A nanobody against cellular retinoic acid binding protein 2

The starting design is a nanobody of 118 residues that sits against a helical stretch of cellular retinoic acid binding protein 2 and the loops beside it.

Target sequence: MPNFSGNWKMKHSENFEELLKALGVNVMLRKIAVAAASKPAVEIKQDGETFYIKTFTTVRTTEINFKIGEEFEEQTVDGRPCKSLAKWESENKMVCEQRLLKGEGPKTSWSREMTNDGELILTMTADDVVCTRIYVRE

Starting nanobody: ELQLVESGGGLVQAGGSLTVSCAASGRSISGFRLGWSRQAPGKERELVAVIMINGRTLYADTVKGRFTISRDNAKNTLYLQMNSLKPEDTAMYYCAASMLENHQKIYWGQGTQVTVSG

This is the structural model for those sequences.
Amino acid sequence: MPNFSGNWKMKHSENFEELLKALGVNVMLRKIAVAAASKPAVEIKQDGETFYIKTFTTVRTTEINFKIGEEFEEQTVDGRPCKSLAKWESENKMVCEQRLLKGEGPKTSWSREMTNDGELILTMTADDVVCTRIYVRE
Amino acid sequence: ELQLVESGGGLVQAGGSLTVSCAASGRSISGFRLGWSRQAPGKERELVAVIMINGRTLYADTVKGRFTISRDNAKNTLYLQMNSLKPEDTAMYYCAASMLENHQKIYWGQGTQVTVSG
């Protein structure tokens, strides 16, 4: 089973603005999010089935702590509080389904997968819109 | 509730300068990201400049180096200084505000017309 621990920098991003549009994010915030001054960086610490993930941008830092198979609270990509549940789909891929704590919106999920070449693929989904980001270890 | 009113638009010669203003009422702008968008006839509205709560700015490539966005939280006012104006800058200019916590809601003004003649 691969270890996700490390400091990761983003090398590729597809469909992020389209994902935000599907989530109902207003045009000002979509353009801000796309134009953020630096590429996101990610720090992951993994101990067995327990994960700490810290995401850095020039405008904010987010942190989540979770264990595979146990619900945790986080925010959707557009910042709405949700309950999340991450499960292994395969030895190298975890998938996470989300449900909103309040209100209605598109069905959201994410996955994180380690490739054989040691790259990290983050997939974020809102209904049928899929955003893909690829990270490499620093 | 936040209300936004633009002013300062008008006719200007190419190469000239113009400042448009956006007066806010109902709430303080200090908790808002602010921006200017424009819409030319037959075109989609495009975001031209944004100023963050912390004062950081972003500009569209088409106006970078020519336009300057600024905010005065004490006067509850947003500004756009437009220099080296081109006929392509002709548009209705709208100010906009988005609060930190609500990513769907955006407040728009009614717009002020800027016309650049060659």

Numbering is sequential along each chain, not by an antibody scheme, and residues belong to the binder unless marked as the target's. Framework L47 and W108, with V50, M52 and L58 of CDR2, cover a largely hydrophobic patch of target V27, M28, K31 and I32. R33 of CDR1 rests on target L29, while CDR3 gathers around target N26. All structures and binding effects described here come from computation, not measurement. Each variant is compared with the reference, the best design so far.

In round 1, S98G in CDR3 is predicted to be severely damaging. Serine hydrogen-bonds to target N26 and lies against target M28, whereas the glycine variant cannot be placed reliably. In this design, the loop probably depends on that side chain to hold its position.

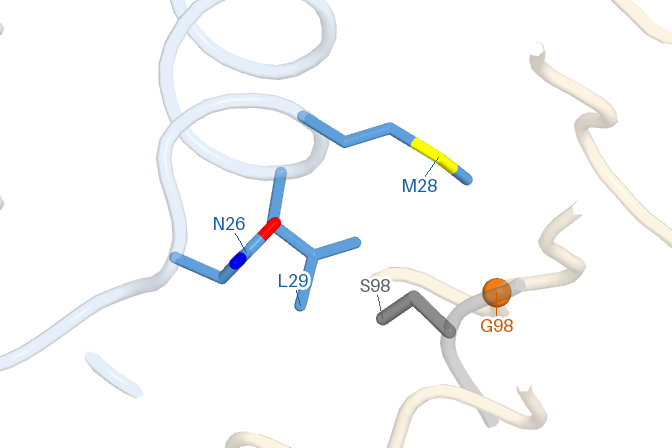
S98G near target N26, M28 and L29, with the old side chain gray, the new residue orange and target residues blue. In every panel, a dashed line is a polar contact in that particular model; the text follows the consensus of the predictions, so the two can differ.

In round 2, S98A gives a poorer predicted binder, again with an uncertain pose. Alanine keeps a carbon for packing but lacks the hydroxyl, which suggests that the bond to target N26 matters in this arrangement. The starting design remains the reference.

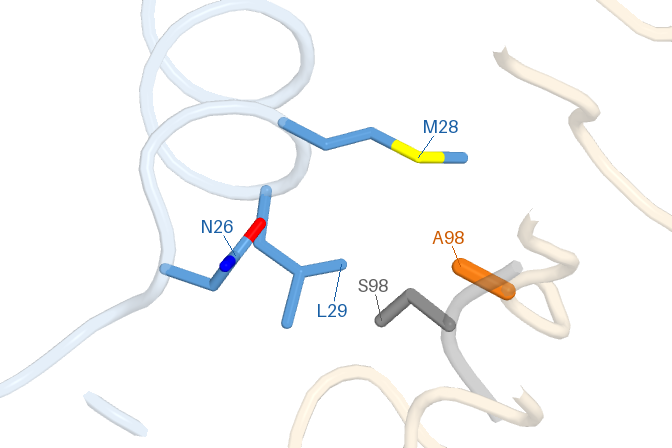
S98A with target N26, M28 and L29.

Round 3 tries H103N in CDR3, and predicted affinity is about unchanged. Asparagine reproduces the histidine's contacts: main-chain hydrogen bonds with target N26, packing against target L29 and a bond to the backbone of target D78. Apparently none requires the ring, and the mutation is not kept.

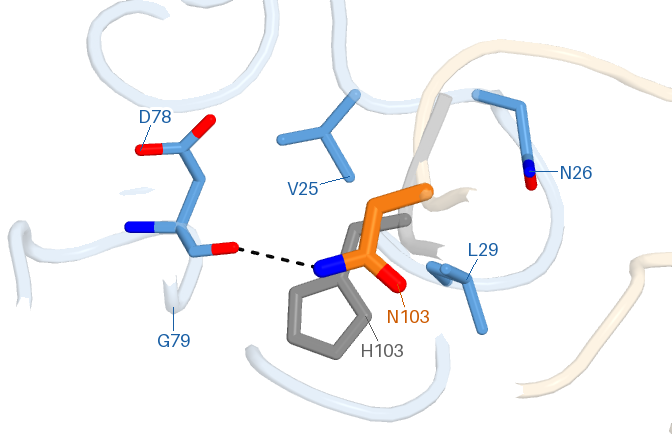
H103N among target V25, N26, L29, D78 and G79.

R33H, in round 4, is expected to help. The long arginine on target L29 gives way to a compact ring on target I32, which may suit this nonpolar surface better. Elsewhere, H103 trades target L29 for V25 and bonds to the side chain of target D78 instead of its backbone, while I106 loses target M28, so the benefit may be partly indirect. This variant becomes the reference.

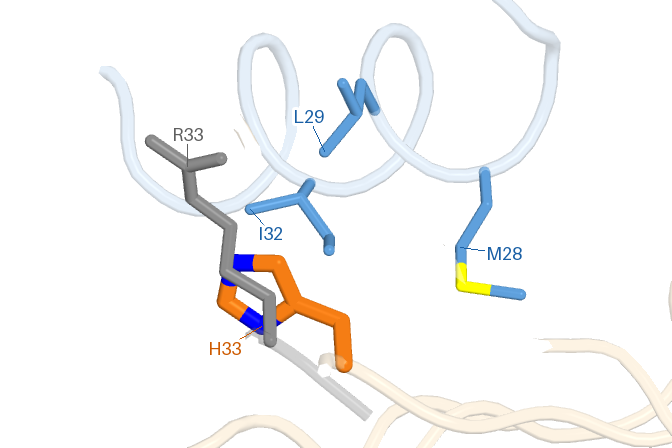
R33H beside target M28, L29 and I32.

In round 5, Q104K in CDR3 is predicted to be tolerated, without gain. Glutamine leans on target G24, while lysine only grazes target L23, G24 and N26. Neither seems to contribute much in this pose, and glutamine stays.

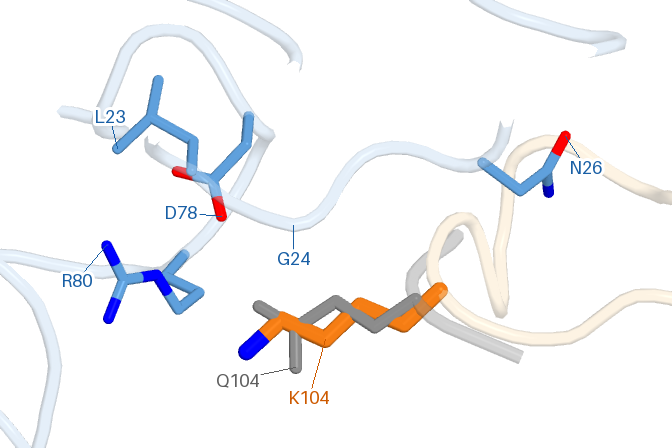
Q104K with target L23, G24, N26, D78 and R80.

L58F, in round 6, ranks about level with the reference. Leucine touches target I32 and A35; the bulkier phenylalanine meets target K31, and the nanobody shifts. L47 moves from target K31 to V27 and M28, A96 replaces V50 against target M28, and S98 loses its bond to target N26. Gains and losses appear to cancel, and leucine is retained.

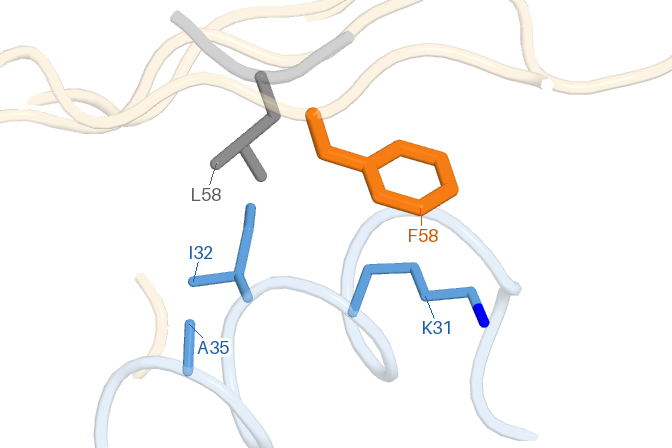
L58F next to target K31, I32 and A35.

Round 7 introduces G35W in CDR1, and predicted affinity is far lower. Glycine scarcely reaches target M28, whereas tryptophan presses on target L29 and I32 in an altered pose. H33 moves from target I32 to V59, L47 loses target K31, and V50 loses target M28. New contacts from N54 to the backbone of target T58 and from I106 to target L29 do not compensate. The large ring probably pries the binder from its seat on the helix, and it is discarded.

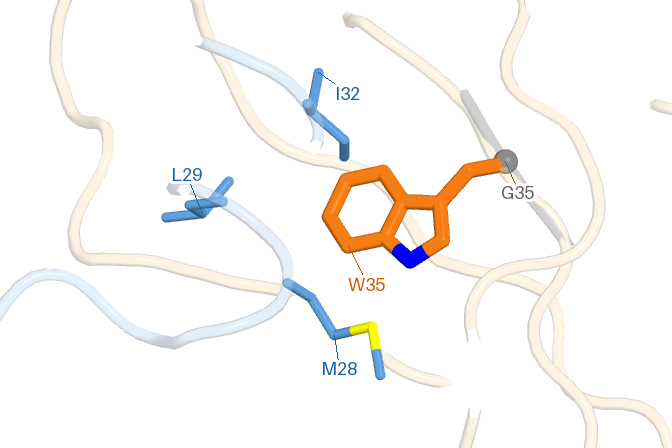
G35W with target M28, L29 and I32, the old binder superimposed on the new pose.

In round 8, I106D in CDR3 ranks far worse and is dropped. Isoleucine lies against target N26, but the aspartate variant has no dependable pose. A likely cause is the loss of nonpolar packing, together with the cost of stripping water from a carboxylate.

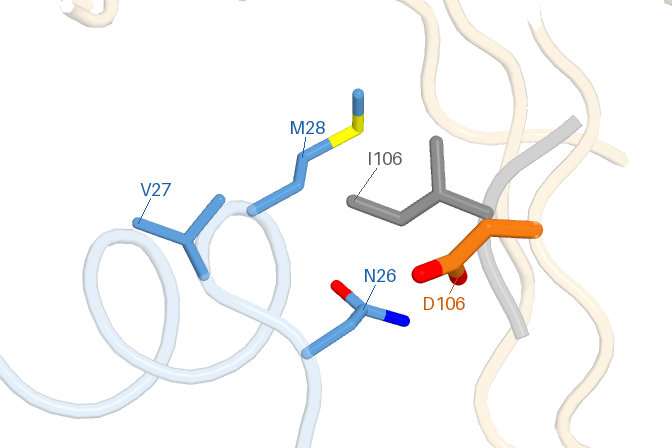
I106D with target N26, V27 and M28, the variant superimposed on the earlier design's pose.

H103M, in round 9, is predicted to be advantageous. Histidine contacts target V25, D78 and R80, with hydrogen bonds to target N26 and D78. Methionine keeps target V25 and D78, reaches target L20, and pairs its backbone with that of target D78 instead of N26. Its flexible, nonpolar chain plausibly fits the leucine and valine better than either histidine or asparagine.

The rest of the interface adjusts. L47 and A96 take over target M28 from V50, L58 exchanges target I32 for K31, and S98 no longer bonds to target N26. The reference now carries R33H and H103M.

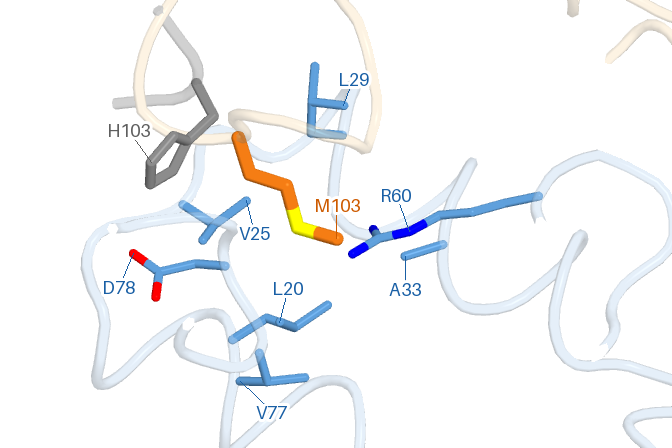
H103M among target L20, V25, L29, A33, R60, V77 and D78.

In round 10, G35Y is expected to hurt. Where glycine only brushes target M28, tyrosine packs against target M28 and I32. I53 gains target V59 and W108 gains target M28, but L58 loses target K31 and A96 loses target M28. As with tryptophan, an aromatic ring here seems to make its contacts at the expense of others, so glycine stays.

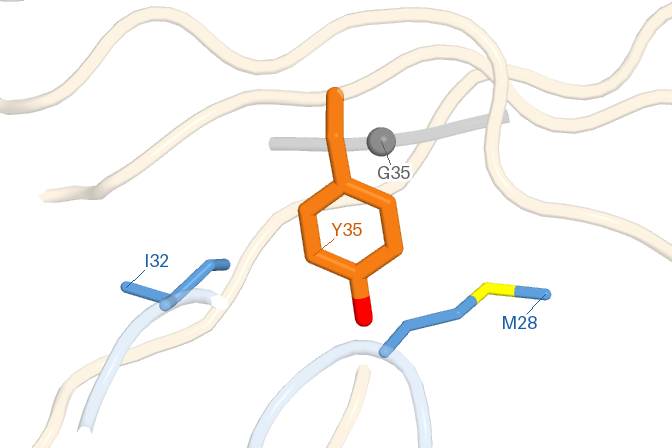
G35Y beside target M28 and I32.

Round 11 repeats Q104K on the current reference and yields a poorer predicted binder. Glutamine now hydrogen-bonds to target D78 and the backbone of target L23, and rests against target R80. Lysine keeps the backbone bond and forms a salt bridge with the aspartate, but loses the arginine contact. A neutral amide may fit better beside these opposite charges, a distinction that would matter little in round 5, when glutamine is less engaged. The mutation is set aside.

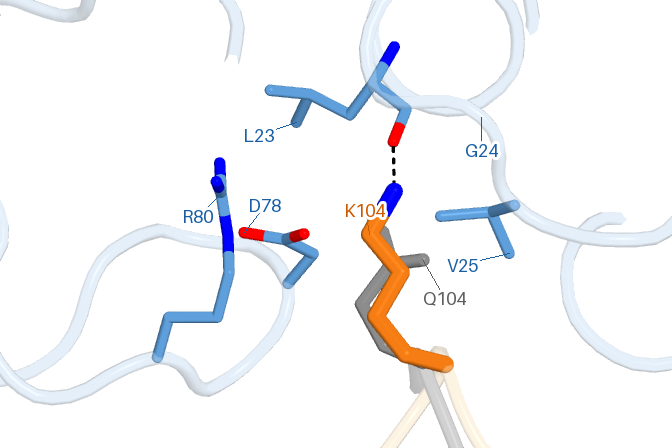
Q104K with target L23, G24, V25, D78 and R80.

In round 12, N54F in CDR2 leaves predicted affinity much the same. Asparagine touches target V59, while phenylalanine finds no lasting partner. This contact appears dispensable, and the reference stands.

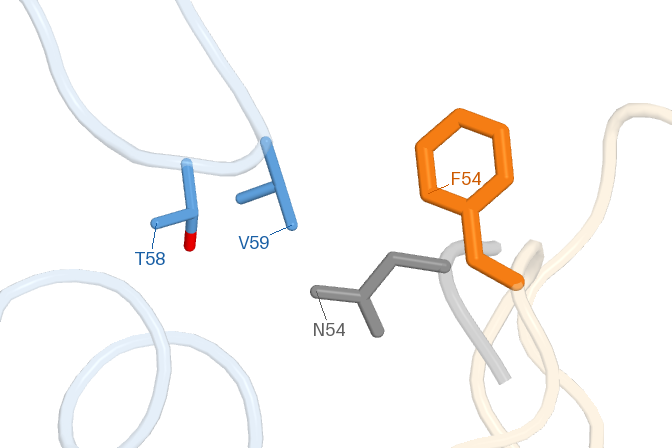
N54F near target T58 and V59.

E101D in CDR3, tried in round 13, is predicted to be neutral. Both acids merely skim target R60, Q75, D78 and G79, which may explain why their length matters little. L100 loses target A33 at no evident cost, and the mutation is not adopted.

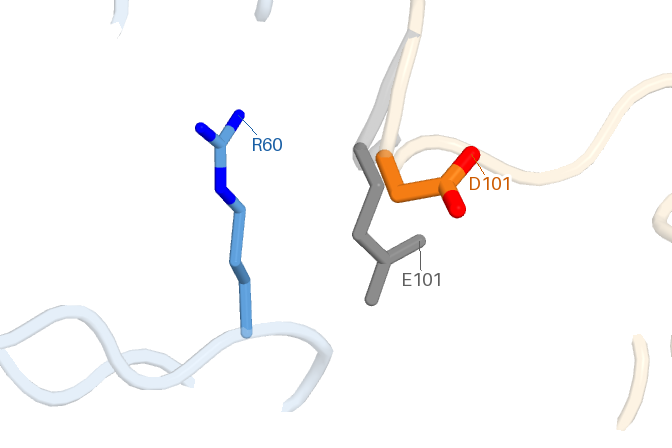
E101D near target R60.

Round 14 returns to S98G, and the variant is a better predicted binder. Serine, no longer bonded to target N26, now simply rests on target L29; glycine has only glancing contact with target M28 and L29. The absence of that bond may explain why the penalty of round 1 disappears, but the contacts do not account for the gain. S98G joins the reference.

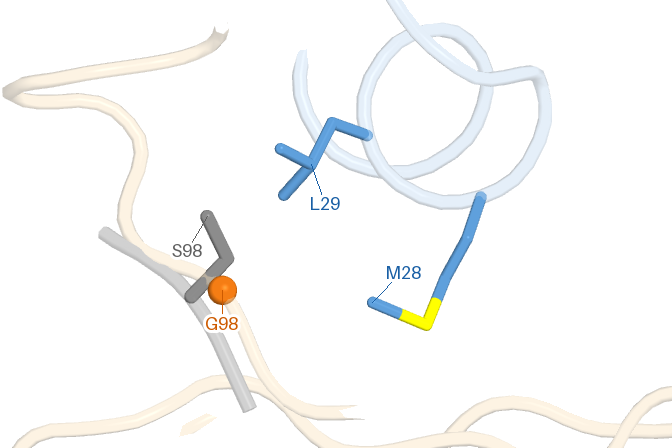
S98G with target M28 and L29.

In round 15, E101Q ranks about the same and is not kept. Glutamate lies at the fringe of target R60, Q75 and G79, and glutamine does likewise, also grazing target V59. Charge seems to matter as little here as length.

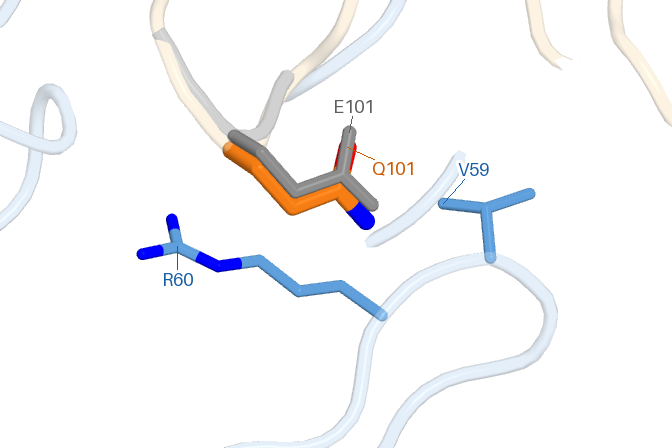
E101Q near target V59 and R60.

The best design overall carries R33H, S98G and H103M. It ranks far better than the start, and its interface is predicted with confidence.

Final nanobody: ELQLVESGGGLVQAGGSLTVSCAASGRSISGFHLGWSRQAPGKERELVAVIMINGRTLYADTVKGRFTISRDNAKNTLYLQMNSLKPEDTAMYYCAAGMLENMQKIYWGQGTQVTVSG

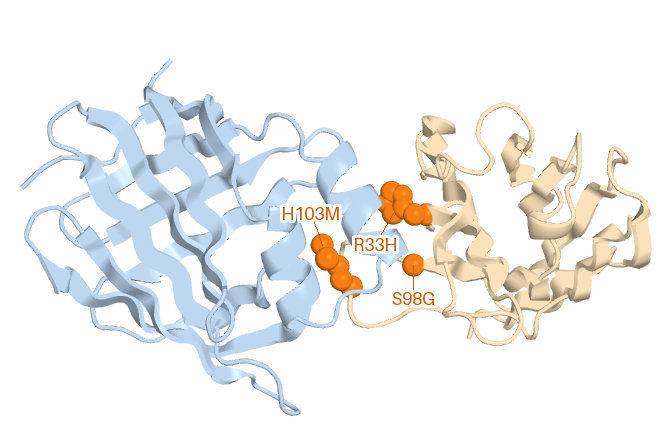
The final complex, with the target pale blue, the binder pale orange and the side chains that differ from the start as orange spheres.

Against this target, the predictions favor a binder that covers the helical surface with mostly nonpolar side chains of modest size. H33, V50, M52 and L100 converge on target I32, L47 and A96 meet target M28, and L58 lies on target K31 and A35. In CDR3, they favor a flexible hydrophobic residue at 103 that reaches target L20 and V25, a neutral amide at 104 beside target L23, D78 and R80, and a nonpolar residue at 106 against target N26 and L29. Hydrogen bonds involving the main chain complete the modelled interface, linking R56 to target A35, L100 to target R60 and M103 to target D78.

The predictions disfavor large aromatic rings at binder position 35, aspartate at 106, and lysine at 104 once glutamine has its polar partners, while positions 54, 58 and 101 tolerate the changes tried. Position 98 depends on its surroundings: serine is preferred in the starting design, where it bonds to target N26, and glycine in the design carrying H33 and M103, where that bond is already gone.